# A nanobody against a Xenorhabdus bacteriophage protein

The surface covered by this nanobody, on a bacteriophage protein from Xenorhabdus, combined helix and loops, with acidic side chains beside a patch of methionine, leucine and aromatic rings. All structures and binding effects described here were computed by a predictive model, and none was measured at the bench.

Target sequence: MINERLIFTETELSEFNDLMINSFLAQKLNLPLSGNARIWFAGEVDVQLKDGTKFDFNDPNIALPLIVKNKINIDHRESIKVGALASLSGFQHISAVDKAPVRAAMKVLLMMDRIEL

Starting nanobody: QVQLVESGGGLVQAGGSLRLACIASGRTSSIRSMAWFRQAPGKEREFVAAIILKYDFPYYGESVKGRFTISRDNAKNTVYLQMNRLKPEDTAVYFCAADRKSLTPQTDPSDYDFWGQGTQVTVSS

Folding the sequences together gives this model.
């Protein structure tokens, strides 16, 4: 793995699709990926864990605990016409804007040094 | 100004294995992804597999699921396609392709700027 700390810039993250976000989140969280987890197909967005369950930040049961545990702010202020600004509490420079508020929060997680589940 | 040269093609019995290699030369520092496509006579080029080099991120077409593996040599601009459990339907000319633009998975031939000459893979029954 070239990026062993799995810390990405906002520019890099602007090019990621949901499959890449899910894959890097699962790796950053050190989740037990299945033996086929690095066999990803165009059009798929989730990743599979060893127990057969799927990791997908589009599932609120996955995303909400991550947002709360890691203290991610989501700001829908009027100046942001489409989507939301997500930021790390206490570190406003670690932030991302996305039309999908939860994806903005996931991007902040991928900008942080470490994240917890 | 990127040149791609494939190797490793040949004749193999059904159920057998082959390993293709693609060596990139020229201004290779700008390459962001490398891919394999294949083309059987009378058909359009079909996406097989690709790897986003910066992240070592592989992805595959549905028809090769679980049978083919794409990988790279970290020290060289070389990408491999390990083809296992080959079927007669895998018979095709296999092309290496490269893209300098995107870090997002791409499966359309038009997304790739540079192409090799192709290598023939023939799987006998």

Numbering runs sequentially along each chain and follows no antibody scheme. At the start, the binder's CDR2 placed Y55 and F57 on the hydrophobic patch around target M20 and F24. CDR3 lay near target E15 and N17, while framework Y60 paired its backbone with target W40. Each mutant was made from, and compared with, the best design so far.

## L103S

Predicted binding was improved by L103S. In CDR3, the leucine had rested against target E15 and hydrogen-bonded to it through the backbone, whereas serine only grazed target E15 and M20. Binder Y55 switched its hydrogen bond from target E12 to E15, and binder K54 lost its salt bridge to E12. A small polar residue may suit this acidic neighborhood better than leucine, although the contacts gave no clear explanation. The swap was kept.

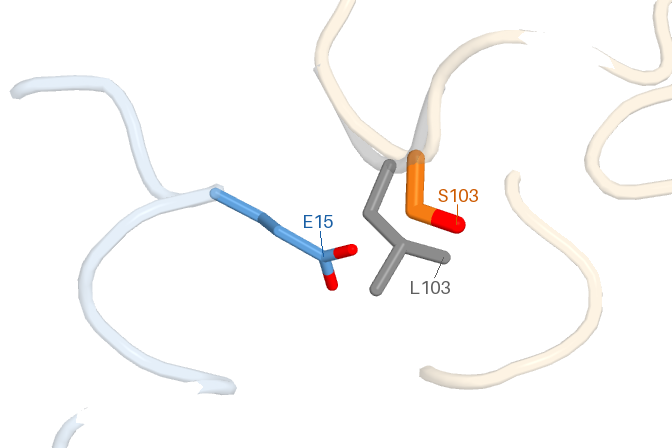
L103S beside target E15, with the old side chain in gray, the new one in orange and target residues in blue. Dashes in these pictures mark polar contacts in a single prediction; the text follows the consensus of the predictions, so the two can differ.

## Y55W

The calculation disfavored Y55W. The CDR2 tyrosine had nestled among target F8, E12, F16, M20 and F24 while hydrogen-bonding to E15. Tryptophan preserved that bond and most of the packing but lost touch with F24, suggesting that the larger ring fitted the site less well. Tyrosine stayed.

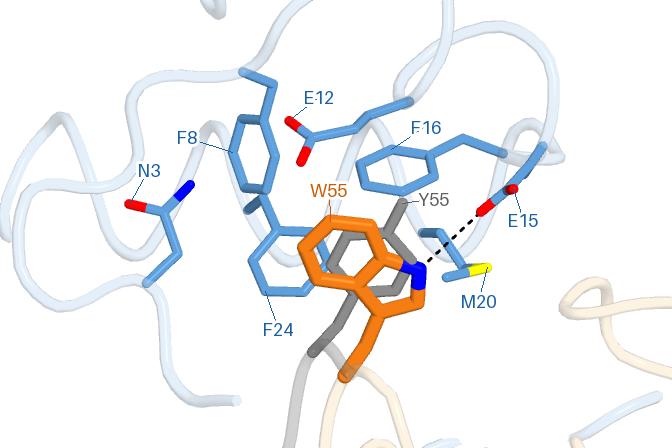
Y55W among target F8, E12, E15, F16, M20 and F24.

## K54R/Y55N

The double mutant K54R/Y55N brought a large predicted loss and was discarded. Binder K54 had touched target E12 and formed a salt bridge with E15, next to the aromatic cluster occupied by Y55. The model could not place the mutant reliably, so its contacts were unknown. Removing the ring was a plausible cause, but this mutant could not separate the swaps.

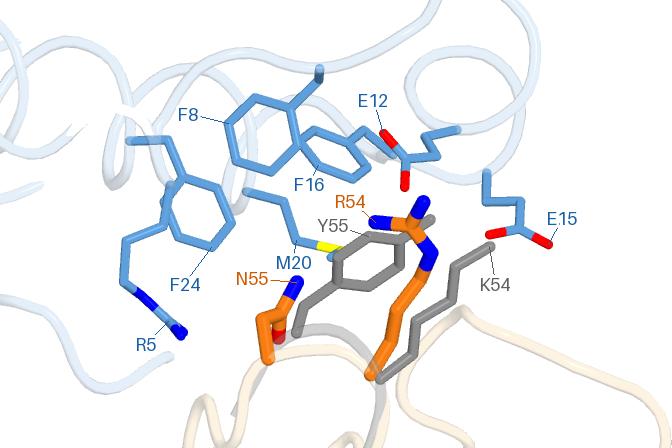
K54R/Y55N laid onto the earlier design's pose, near target F8, E12, E15, F16, M20 and F24.

## T104R

T104R was predicted to be roughly neutral. The CDR3 threonine had hydrogen-bonded to the backbone of target E15; arginine bonded to the backbone of S14 instead and lay against E15. Elsewhere, binder Y60 lost its backbone bond to target W40. These changes may have offset one another, and the swap was not adopted.

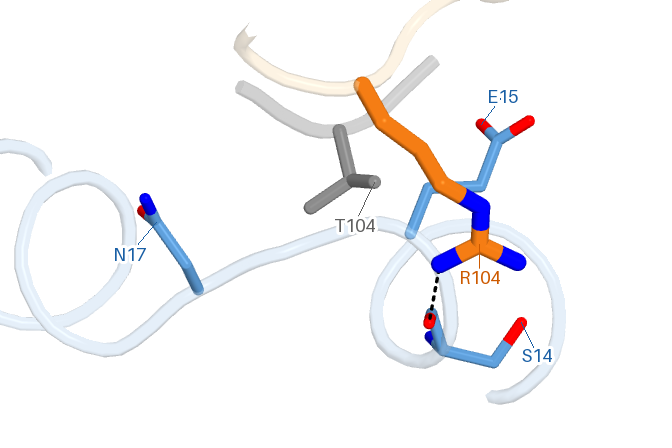
T104R near target S14, E15 and N17.

## P105S

Predicted binding was reduced by P105S. This CDR3 proline had leaned on target N17 and M20, whereas serine found no lasting partner. Binder Y59 gained a hydrogen bond to target N17 and contact with L19, but these apparently did not make up for the missing nonpolar contact at 105. The mutant was set aside.

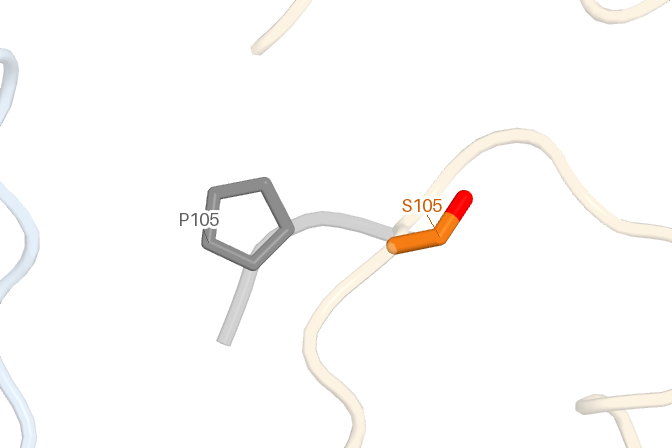
P105S, with the old binder laid onto the new pose and no target residue close enough to be drawn.

## F57M

F57M left predicted binding essentially unchanged. In CDR2, phenylalanine had spanned target L19, M20, S23, F24 and W40; methionine retained F24 and W40 and reached R38. Binder I52 and Y55 shed some packing, while K54 gained a salt bridge to target E12 and P58 a backbone bond to target W40. A flexible hydrophobic chain thus seemed an adequate substitute for the ring, but F57 remained.

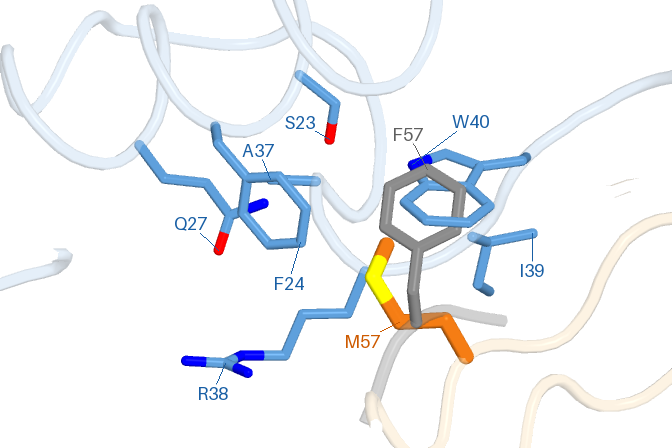
F57M near target S23, F24, R38 and W40.

## K54Y

The K54Y mutant was strongly disfavored by the calculation. Tyrosine touched target M1 and hydrogen-bonded to E12, but could not reproduce the lysine's salt bridge with E15. Next to these glutamates, a positive charge was probably worth more than a neutral hydrogen bond and some added packing. Lysine was retained.

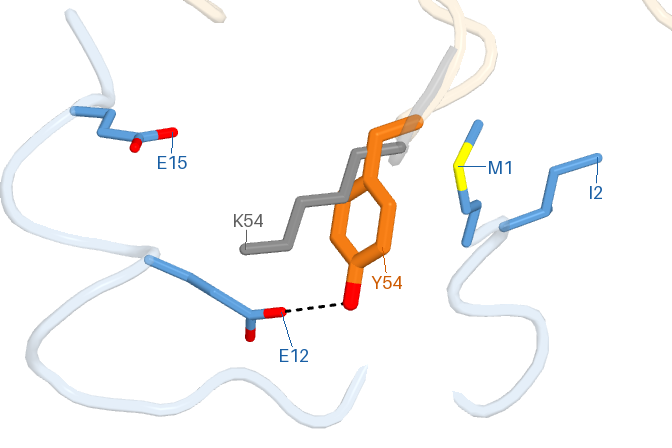
K54Y near target M1, I2, E12 and E15.

## P58N/P105W

Together, P58N and P105W were predicted to be deleterious. In CDR2, P58 had only brushed target R38, I39 and W40, whereas asparagine made backbone-to-backbone hydrogen bonds with R38 and W40. In CDR3, tryptophan exchanged the proline's contacts with target N17 and M20 for L19, F41 and A42. The new contacts did not explain the loss, and neither swap could be blamed individually. Both were dropped.

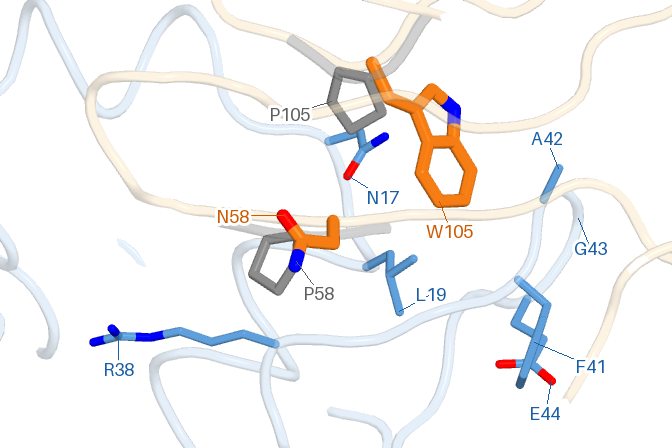
P58N/P105W with target N17, L19, R38, F41 and A42.

## Y55R

Y55R gave a predicted loss and was not kept. Arginine formed a salt bridge with target E12, hydrogen-bonded to the backbone of R5 and I7, and still touched F8 and F24. However, the tyrosine's contacts with target F16 and M20 and its bond to E15 disappeared, and binder P105 came away from target N17 and M20. New polar links seemed a poor exchange for a ring seated in the hydrophobic patch.

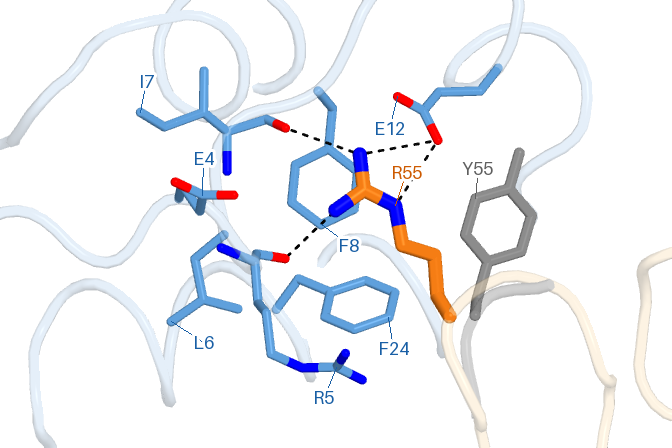
Y55R near target R5, I7, F8, E12 and F24.

## P105M

The calculation favored P105M. Where proline had met target N17 and M20, methionine held on to M20 and extended to L19 and A42. Binder K54 also regained its salt bridge to target E12, and binder E62 and K65 picked up contacts with target F41 and I39, respectively. A long, pliable nonpolar chain probably suited this spot because it could reach further without leaving M20, which both serine and tryptophan had lost. This mutant became the best design so far.

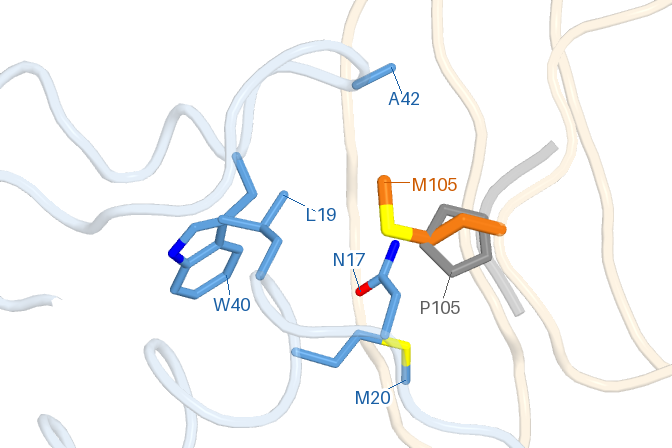
P105M among target N17, L19, M20, W40 and A42.

## Y55W alongside M105

With M105 in place, Y55W was predicted to be deleterious. This time tryptophan matched the tyrosine's packing, including target F24, but lacked its hydrogen bonds to E15 and the backbone of E12. Binder K54 also lost packing against target E12. In neither background did tryptophan supply both the full packing and the polar bonding of tyrosine, which may explain both results. Y55 was left in place.

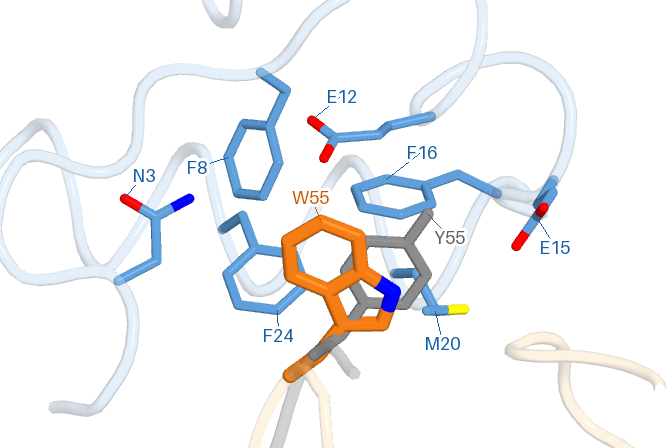
Y55W in the M105 background, surrounded by target F8, E12, E15, F16, M20 and F24.

## Y55S

Predicted binding was sharply reduced by Y55S, and the mutant was rejected. The model found no dependable binding arrangement. Serine has a hydroxyl but is presumably too short to cover target F8, F16, M20 and F24 or to reach the tyrosine's hydrogen-bond partners. The result suggested that this ring anchored the interface.

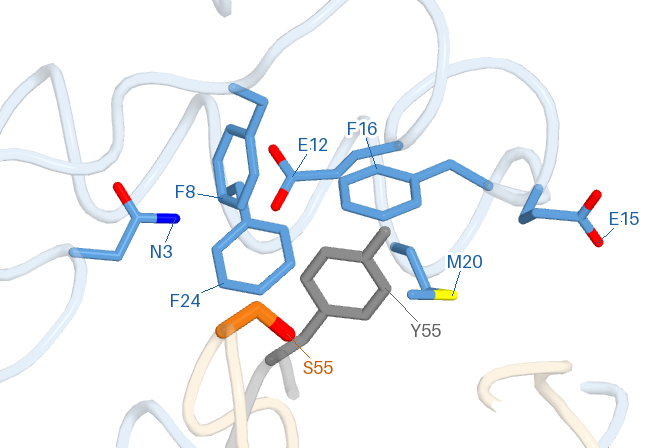
Y55S with target F8, E12, E15, F16, M20 and F24.

## P58Y

A predicted loss followed P58Y. Proline had rested against target W40; tyrosine instead formed backbone bonds with R38 and W40, as asparagine had. Binder D56 gained a salt bridge to target R38, among other new contacts, while binder E62 and K65 lost their packing with target F41 and I39. The contacts did not readily account for the outcome, though proline's rigidity may have helped shape CDR2. Proline was kept.

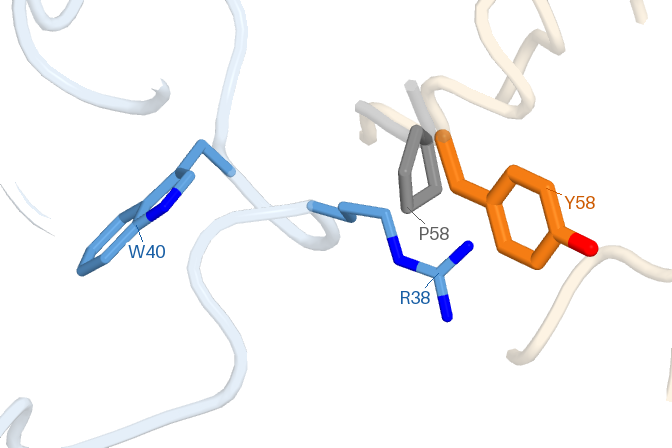
P58Y beside target R38 and W40.

## T104N

T104N was disfavored by the calculation and was not carried forward. Asparagine lay against target E15 just as threonine had, so the local contacts offered no explanation. Further away, binder Y55 lost target F24 and binder K65 lost target I39, hinting at a small shift in how the nanobody sat.

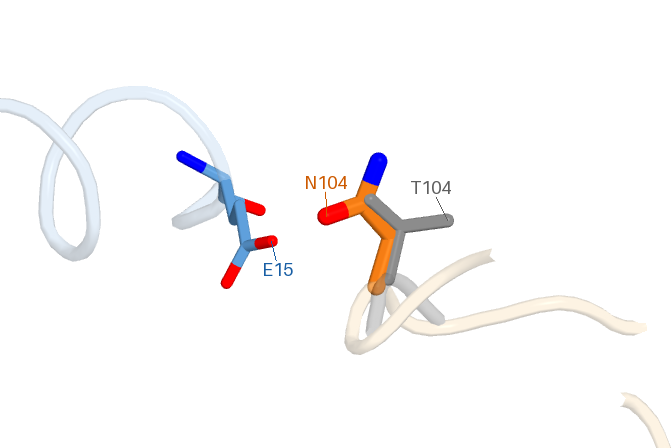
T104N next to target E15.

## R32K/T104R

The pair R32K/T104R was predicted to be beneficial. In this background, neither arginine nor lysine at CDR1 position 32 made a persistent contact with the target. R104 kept the threonine's contact with target E15 and added a hydrogen bond to the backbone of S14. Binder Y60 replaced E62 against target F41, and binder K65 lost target I39.

Arginine's reach and charge plausibly suited the acidic helix. Yet T104R alone had been neutral in an earlier background and R32K was never tried alone, so the gain could be assigned only to the pair. Both swaps were adopted.

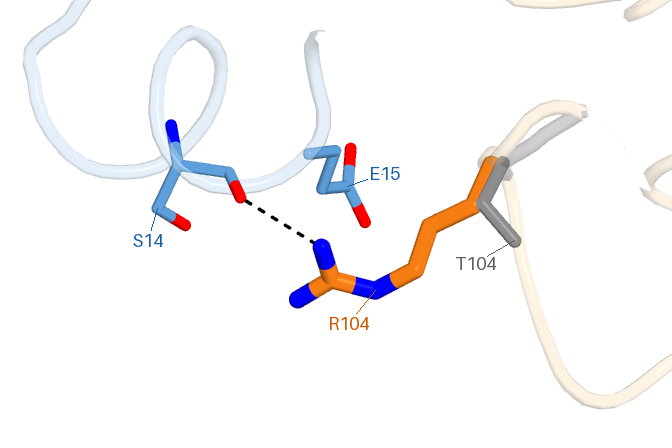
The T104R swap of the double mutant, beside target S14 and E15.

## K54R

On its own, K54R was predicted to make little difference, and lysine stayed. Arginine reproduced both the packing and the salt bridge with target E12, consistent with a need for positive charge that either residue could meet. Although the background differed, this also pointed to Y55N as the likelier cause of the large predicted loss with K54R/Y55N.

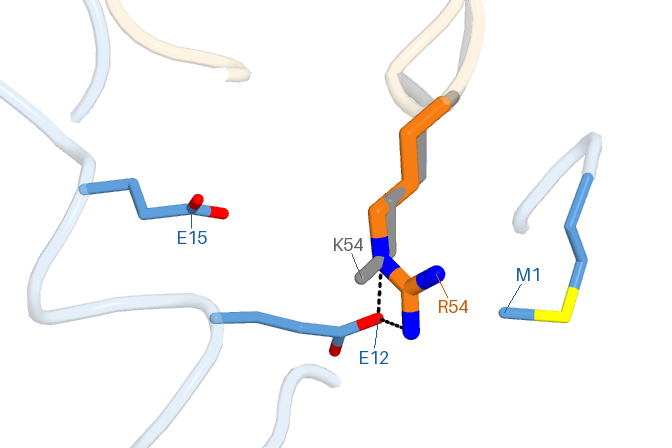
K54R near target M1, E12 and E15.

## The resulting design

The best design overall carried R32K/L103S/T104R/P105M. Its predicted binding was greatly improved over the start, and its interface was modelled with confidence.

Final nanobody: QVQLVESGGGLVQAGGSLRLACIASGRTSSIKSMAWFRQAPGKEREFVAAIILKYDFPYYGESVKGRFTISRDNAKNTVYLQMNRLKPEDTAVYFCAADRKSSRMQTDPSDYDFWGQGTQVTVSS

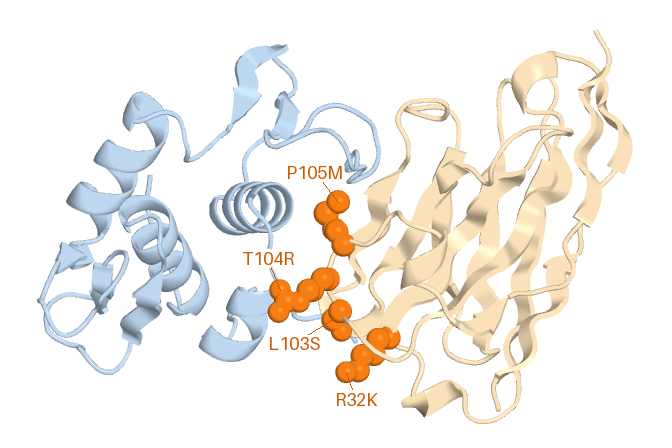
The whole final complex, with the target in pale blue, the binder in pale orange and the side chains that differ from the start as orange spheres.

## What the target wants from a binder

Above all, the predictions favored tyrosine at binder position 55, covering target F8, F16, M20 and F24 while hydrogen-bonding at the acidic rim. Beside it they favored a positive charge at 54, lysine or arginine, facing target E12. Position 57 accepted either phenylalanine or methionine against target F24 and W40, and methionine was preferred at 105, where it joined target L19, M20 and A42.

At the edges, the calculation favored serine over leucine at 103, proline at 58, and arginine at 104 when accompanied by K32. Framework Y60 paired its backbone with target W40 and A42, and binder K65 formed a salt bridge with target E44, although neither position was varied.

The predictions argued most strongly against a small polar residue at 55 and tyrosine at 54. They also disfavored tryptophan or arginine at 55, tyrosine at 58, asparagine at 104 and serine at 105. Added hydrogen bonds alone did not ensure a predicted gain; the favored design kept the hydrophobic patch around target M20 covered, with positive charges along its acidic border.